Tuning a minibinder against a sugar transporter subunit

The target was PTS sugar transporter subunit IIB from Lapidilactobacillus, possibly just one domain of it: MLAFICCAGGATSSLFCSHIAQAADPEEIHFDDLKTLLDHYDDLSRRYPILIGYGSEQLVDWRRVNTMFRPYVDHVFVCPQVRYRTPVLRQTLAPVGIPVDDLDMRMFGTMNGELALRTIIHDLHPRSAAAKQTMTPHGLEQ

The starting design was a helical minibinder of 91 residues: NNETPKDIVKKIKELIKKIKNEEGNLLSILAKLAKLVFKLKKKGASEEDKKEILKDLDKVIEAAEKREDEEEMHQVAIELKVIKKELEKPQ

Predicted complex (target, then binder):
């Protein structure tokens, strides 16, 4: 299963993700930026039951939906700094069945990585193989 | 993994200098700086090193606050204060 944590970037997001990673069992959960995770997805998904990728909310756009999100991402969690973007992210990802949820303001403000991790794990569910089938602009869904 | 606290302090000082000189993508540098501060706290920093880093952070925060009419500098000041707060927390 792969969760994407989308943040504004910068220090606050980096610290929040560092606190989440610190709370994670390193044998069960792998953390990295989303692009690096996807470059190694086949290997990492065999080795780890849970993958958590982080990156900019700007990665979620029409150009990347069918290539970067649909085949790989099971859930998007939105940091409070960019929660004003959540309606647009939901609209963009709804056609591919990826849920988008806000992370709580209190856990972000207090850097509560343990509570944030428990929330992510609790809400994260694998999408069906049919939902993950890639659709090309000129092809049929696989 | 074998990186000493002194190695991490050196890297922190280099990144603070880059922010001060506006060398590169400031939000990316702030993200790296935040990670190093987090790592330094976990490895255990001397109080002298923490105090020196806090002093350097205060100077760069003050410089950024003088330019808060610029959107990027306003964000830089906020983000540096987040890093400062993390370093000030007890382990």
């Amino acid at each position: 299963m792969l969760a994407f944590i989308c943040c504004a970037g910068g220090a606050t997001s980096s610290l929040f993700c560092s606190h989440i990673a610190q709370a994670a069992d390193p044998e069960e959960i792998h953390f990295d930026d989303l692009k690096t995770l996807l470059d190694h997805y086949d290997d990492l998904s065999r080795r780890y039951p849970i993958l958590i990728g982080y990156g900019s909310e700007q990665l979620v756009d029409w150009r990347r939906v069918n290539t970067m999100f649909r085949p790989y991402v099971d859930h998007v969690f939105v940091c409070p700094q960019v929660r004003y973007r959540t309606p647009v992210l939901r609209q963009t990802l709804a056609p591919v069945g990826i849920p988008v949820d806000d992370l709580d303001m209190r856990m972000f403000g207090t850097m509560n990585g343990e509570l944030a991790l428990r929330t992510i794990i609790h809400d994260l569910h694998p999408r069906s193989a049919a939902a993950k089938q890639t659709m090309t602009p000129h092809g049929l869904e696989q | 993994n074998n990186e000493t606290p002194k190695d991490i302090v050196k890297k922190i000082k280099e990144l603070i200098k880059k922010i001060k000189n506006e060398e590169g993508n400031l939000l990316s540098i702030l993200a790296k700086l935040a990670k190093l501060v987090f790592k330094l706290k976990k490895k255990g920093a001397s109080e002298e090193d923490k105090k020196e880093i806090l002093k350097d952070l205060d100077k760069v925060i003050e410089a950024a606050e003088k330019r808060e009419d610029e959107e990027e500098m306003h964000q830089v000041a906020i983000e540096l204060k987040v890093i400062k707060k993390e370093l000030e927390k007890p382990q």

The site centred on the target's A8, G9 and G10 loop and the helix that follows it, which presents A11, T12, S14, L15, S18, H19 and Q22. Strand residues, including Y54, lay alongside. The binder met this surface with helices 2 and 4.

Every structure and binding outcome here comes from computation, not experiment. Each mutant was built on the current lead, meaning the best design so far, and compared with it. Mutations always refer to the binder.

The first mutant combined F38Y, E79N and I83L. On helix 2, F38 had rested against the target's L15, S18, H19 and Q22. On helix 4, E79 had hydrogen bonded to the target's T12 and the backbone of A11 and T12, and I83 had packed against A11. Predicted affinity fell sharply. No reliable pose emerged, though a short, neutral asparagine may be a poor substitute for glutamate at that backbone.

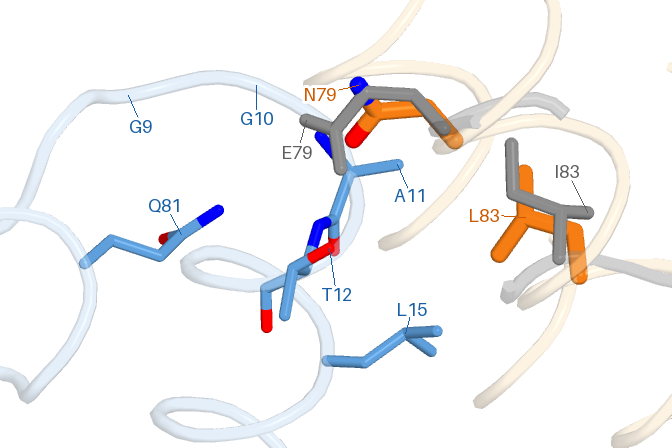
E79N and I83L on the earlier pose near target G10, A11, T12 and L15, with old side chains gray, new ones orange and target residues blue. The close-ups each come from a single predicted structure, whose polar contacts are dashed; the text goes by what most predictions agree on, which may be fewer bonds.

I83V and E86D each shortened a side chain on helix 4. I83 had touched the target's A11, while E86 had lain against its L15 and hydrogen bonded to H19. The pair was predicted to bind much more weakly. The model could not place it with confidence, perhaps because the helix had lost too much reach.

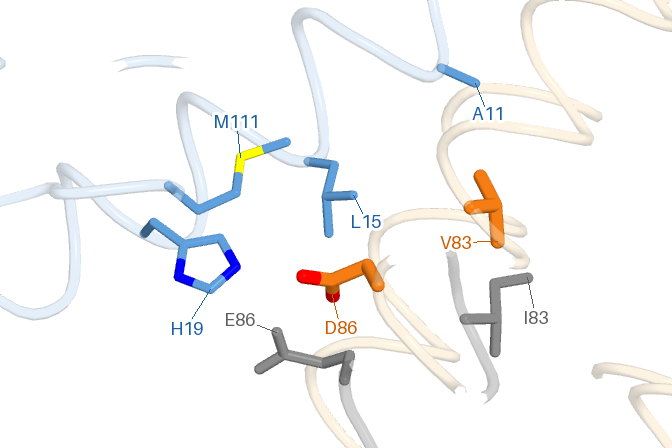
E86D and I83V near target A11, L15 and H19.

Next came L15E, L30A and A31S. The binder's L15, on helix 1, had no lasting target contact. On helix 2, L30 had grazed the target's G10 and A11, and A31 had sat against G10, its backbone bonded to S14. The result was a large predicted loss, with no dependable pose. Replacing leucines with a charge and a methyl group may have weakened the binder's own fold.

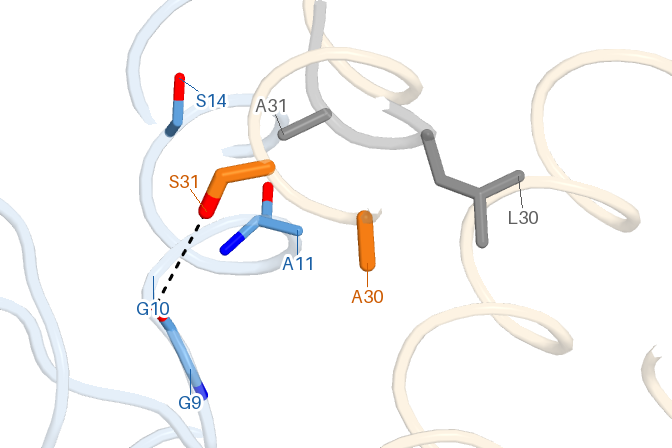
A31S and L30A near target G9, G10, A11 and S14.

P5V, L27K and F38A changed a helix 1 proline with no regular target contact, a helix 2 leucine lying against the target's G10, and the ring on the target helix. They were predicted to impair binding severely. The pose was uncertain, but stripping hydrophobic surface from both 27 and 38 is a plausible cause.

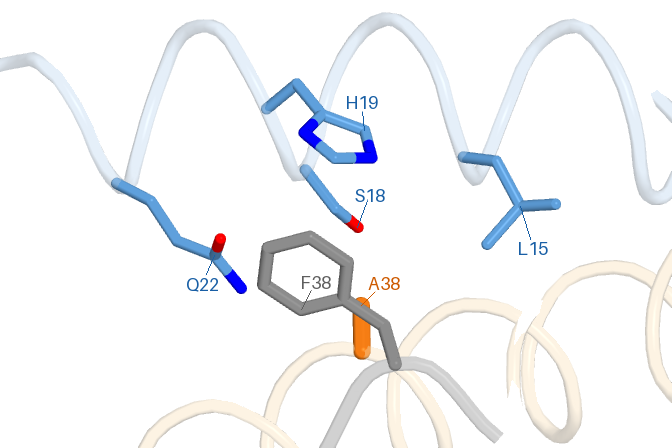
F38A near target L15, S18, H19 and Q22.

L30I was then paired with I83V. L30 had only brushed the target's G10 and A11, whereas I83 had packed against A11. This mutant was predicted to bind more tightly and became the current lead.

Both new residues merely grazed A11, and the larger changes lay elsewhere. Binder A31 now packed against the target's Y54, and K32 formed a salt bridge with its D33 and a hydrogen bond with T36. Binder K35, E79 and E86 gave up hydrogen bonds to Y54, T12 and H19, respectively. The binder seems to have settled slightly differently, engaging the target's strands in a new way. Since I83V was tolerated here, the earlier loss may have come from E86D, or the valine may need I30 beside it.

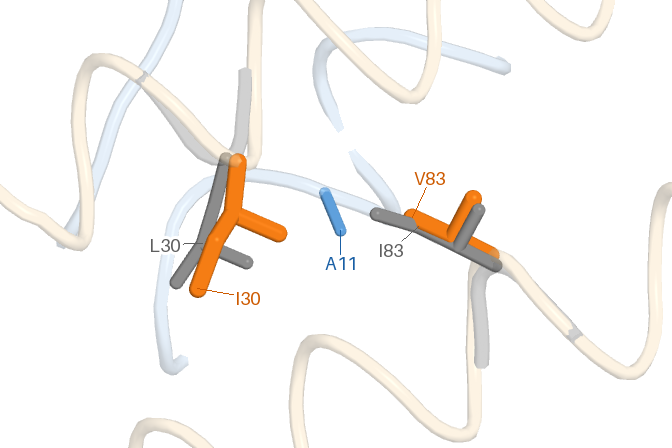
I83V and L30I near target A11, with the old binder laid onto the new pose.

F38H and K42N both fell on helix 2. In the current lead, F38 covered the target's S18, H19 and Q22, and K42 just reached Q22. Predicted affinity dropped steeply. H38 kept S18 and hydrogen bonded to Q22 but no longer packed on H19, while N42 still only skimmed Q22. Binder K32 also lost its bond to the target's T36. A new hydrogen bond apparently could not make up for the coverage of a larger, more hydrophobic ring.

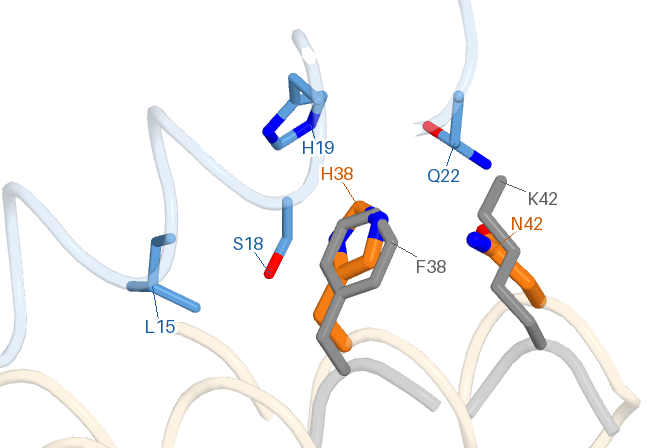
F38H and K42N near target L15, S18, H19 and Q22.

K32L and E86R replaced the lysine that bonded to the target's D33 and T36 and the glutamate that leaned on its L15. Together they were predicted to be strongly deleterious, and no clear pose was found. Leucine cannot hydrogen bond through its side chain, and arginine reverses the charge at 86, so either could have been responsible.

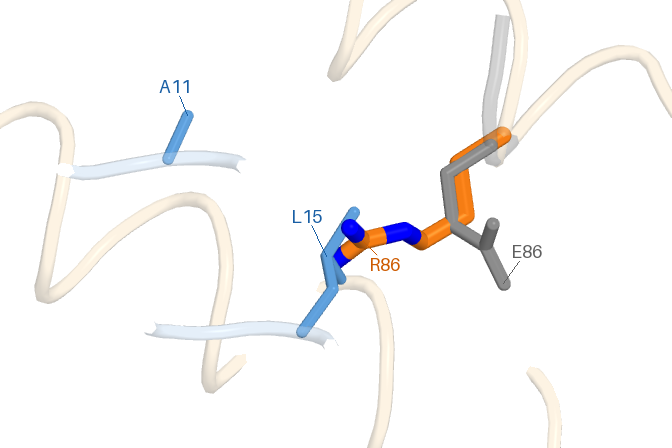
E86R on the earlier pose near target A11 and L15.

F38H returned with Q75M. Besides the ring over the target's S18, H19 and Q22, this changed a helix 4 glutamine that hydrogen bonded to the target's Q58 and the backbone of A8. A large predicted loss followed, without a trustworthy pose. Methionine lacks the amide for those bonds, which may have compounded any cost of the histidine.

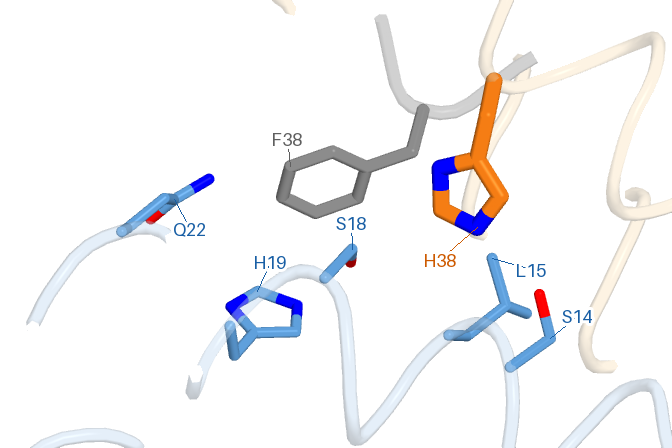
F38H near target S14, L15, S18, H19 and Q22.

A34P came with E79V. A34, in helix 2, had nestled against the target's A11 and L15, and E79 had hydrogen bonded to the backbone of G9, G10 and A11. The mutant was predicted to bind far more weakly and could not be placed reliably. Proline tends to break helices, and valine cannot accept hydrogen bonds from a loop's backbone amides as a carboxylate can.

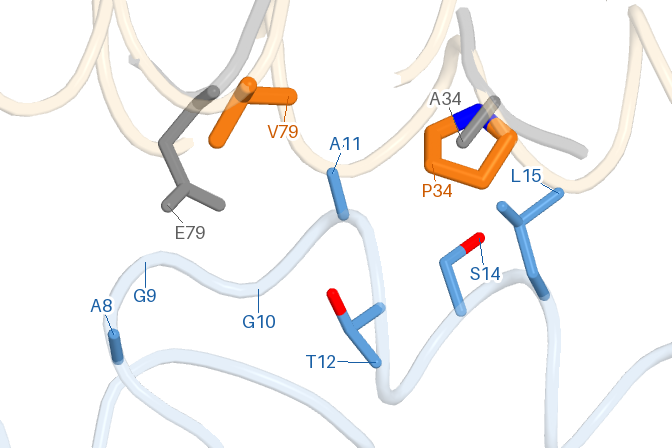
E79V and A34P on the earlier pose near target G9, G10, A11 and L15.

The following mutant carried L27E, F38D and V76A. L27 now lay against the target's G9, F38 covered S18, H19 and Q22, and V76 on helix 4 had no consistent target contact. Predicted affinity plunged, and the pose was unresolved. Carboxylates are costly to pull out of water, which probably makes them poor replacements for hydrophobic packing residues.

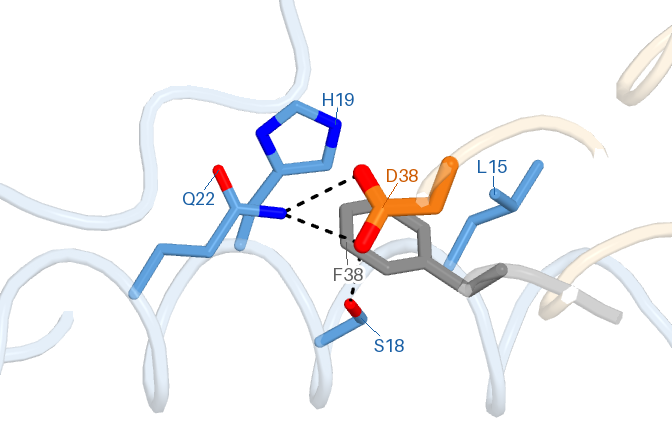
F38D near target L15, S18, H19 and Q22.

A34L and E86A enlarged one residue touching the target's L15 and shrank another, with A34 also having touched A11. The combination was predicted to impair binding greatly. No convincing pose remained. Leucine may not fit the close space at 34, and alanine at 86 may fall short of the target.

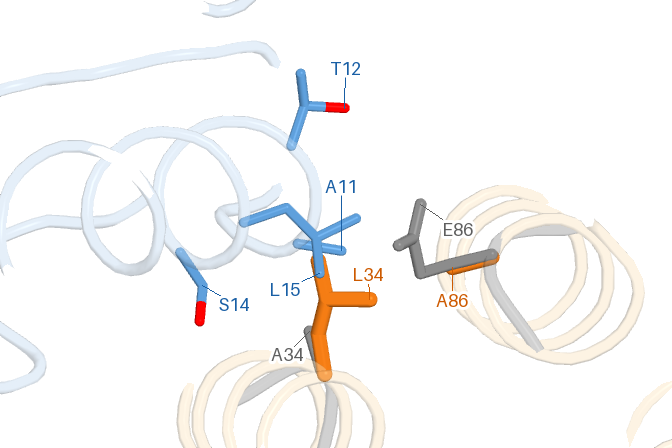
A34L and E86A on the earlier pose near target A11, T12, S14 and L15.

L27Q and E86I made the residue on the target's G9 polar and the one on its L15 hydrophobic. This too gave a large predicted loss and an uncertain pose. Isoleucine might seem a natural partner for leucine, but any benefit could have been masked by the change at 27, and the contacts do not settle it.

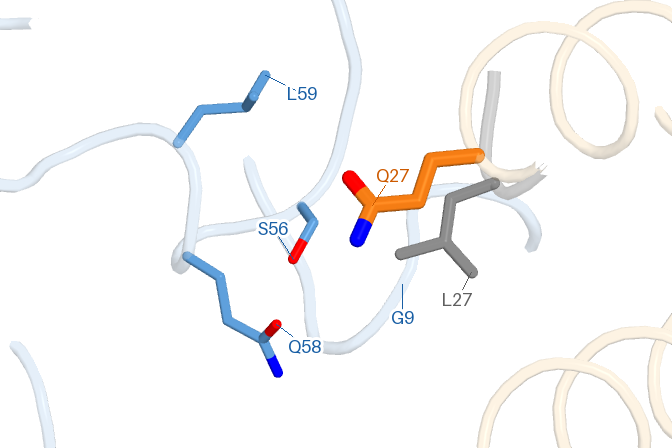
L27Q on the earlier pose near target G9, S56, Q58 and L59.

F38K and E68K introduced lysines at the ring covering the target's S18, H19 and Q22 and at a binder loop position with no stable target contact. Much weaker binding was predicted, with no reliable placement. F38K is the likelier cause, since a flexible, charged chain offers no flat face to the target helix.

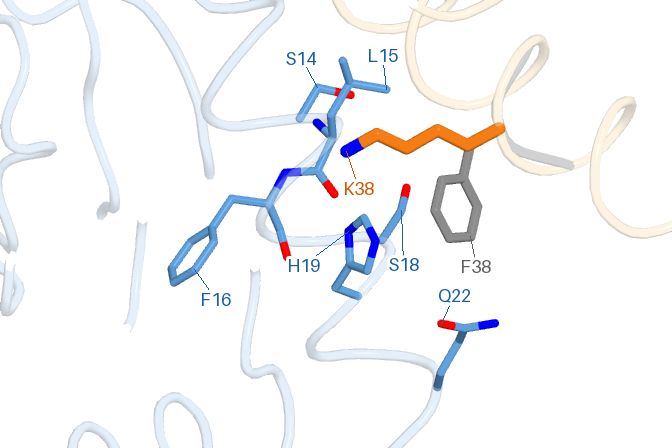
F38K on the earlier pose near target L15, S18, H19 and Q22.

Q75N and V82L both altered helix 4. Q75 had bonded to the target's A8 backbone and Q58, and V82 had packed against A11. Predicted affinity fell a long way. N75 made no persistent contact, and L82 lay against the target's T12 instead. Binder E79 and E86 recovered their starting bonds to T12 and H19, while A31 left Y54 and K32 left D33 and T36. The shorter amide or the bulkier leucine may have tipped the binder back toward its starting position.

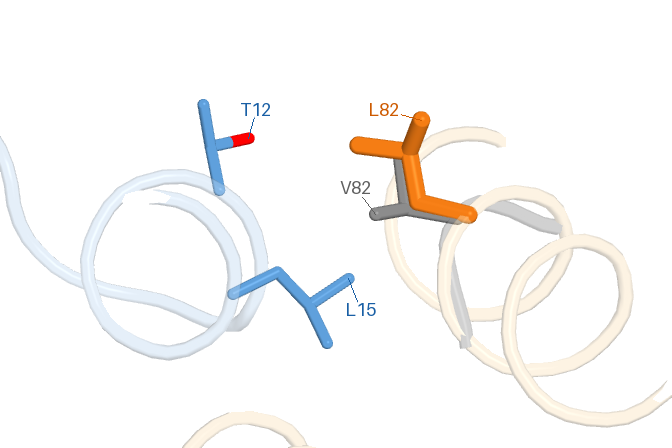
V82L near target T12 and L15, with the old binder laid onto the new pose.

L27F and E79A both faced the target's glycine loop, where L27 had touched G9 and E79 had held the backbone of G9 through A11. They were predicted to be highly deleterious. The pose was indeterminate, but alanine cannot make the glutamate's bonds, and phenylalanine may have crowded the loop.

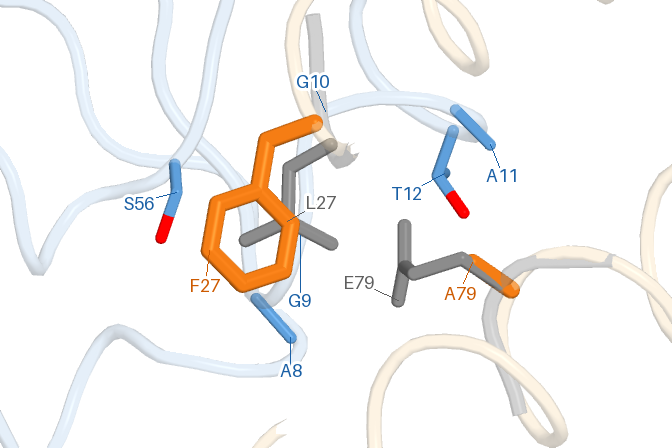
E79A and L27F on the earlier pose near target A8, G9, G10 and A11.

S28K, K32Q and F38Y ran along one face of helix 2. S28 had scarcely reached the target's D33, K32 had bonded to D33 and T36, and F38 had covered S18, H19 and Q22. The set was predicted to improve binding and became the current lead.

K28 packed against the target's D33 and took over the hydrogen bond to T36, while Q32 bonded to Y54. Y38 stayed on S18 and H19, binder K42 now packed against Q22, and K35 packed against the target's F31. Moving the lysine back one helical turn seems to have freed position 32 for a new partner, though no single mutation can take the credit. Tyrosine's acceptance here suggests that E79N or I83L lay behind the first mutant's predicted loss.

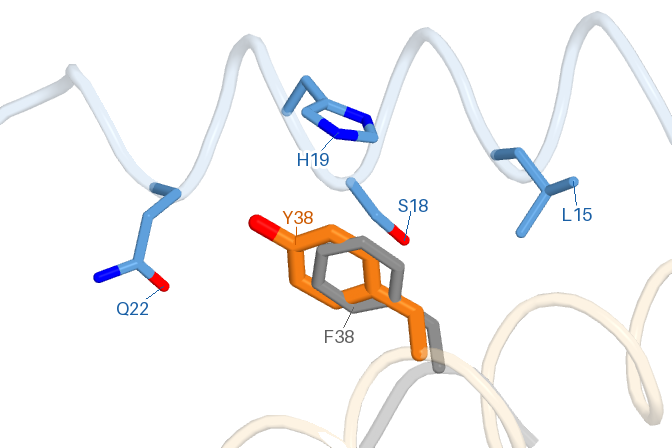
F38Y near target L15, S18, H19 and Q22.

Q32S and K35R changed the glutamine bonded to the target's Y54 and the lysine that packed against its F31 and bonded to that residue's backbone. Predicted affinity fell. S32 had no steady partner. R35 kept the F31 backbone bond, formed a salt bridge with the target's D32 and bonded to S14 through its own backbone, but it no longer packed against F31. Binder Q75 also lost its bond to the target's A8. The new polar contacts apparently did not repay those losses.

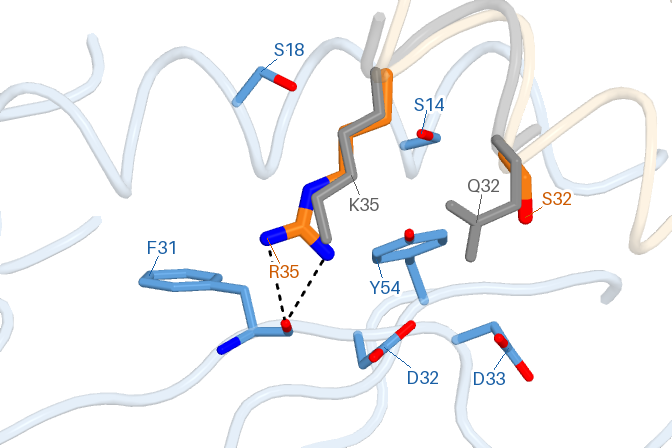
K35R and Q32S near target S14, F31, D32, D33 and Y54.

The best design overall carried S28K, L30I, K32Q, F38Y and I83V. It had a confidently modelled interface and was predicted to bind far more tightly than the start: NNETPKDIVKKIKELIKKIKNEEGNLLKIIAQLAKLVYKLKKKGASEEDKKEILKDLDKVIEAAEKREDEEEMHQVAIELKVVKKELEKPQ

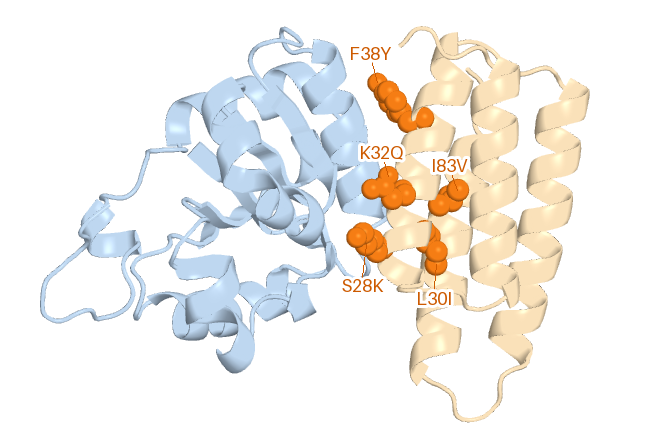
The final complex, with the target pale blue, the binder pale orange and side chains that differ from the start as orange spheres.

Because mutations always came in groups, the preferences at single positions are inferences. On helix 4, the predictions favor glutamate at 79 and glutamine at 75, polar side chains long enough to hydrogen bond to the target's backbone from A8 to A11. They also favor valine at 82 against the target's A11 and glutamate at 86 against its L15, with I30 and V83 kept as a pair.

On helix 2, they favor alanines at 31 and 34, where the target comes close, leucine at 27, and phenylalanine or tyrosine at 38 over the target's S18 and H19. Long polar side chains suit the surrounding surface: K28 meets the target's D33 and T36, Q32 meets Y54, K35 meets F31 and K42 meets Q22.

The changes to avoid, on these predictions, are losing the carboxylate at 79, shortening 75 or 32, putting bulk or proline at 34, and placing a small or charged residue or a histidine at 38. An added salt bridge or hydrogen bond did not guarantee a predicted gain when existing contacts were lost along the way.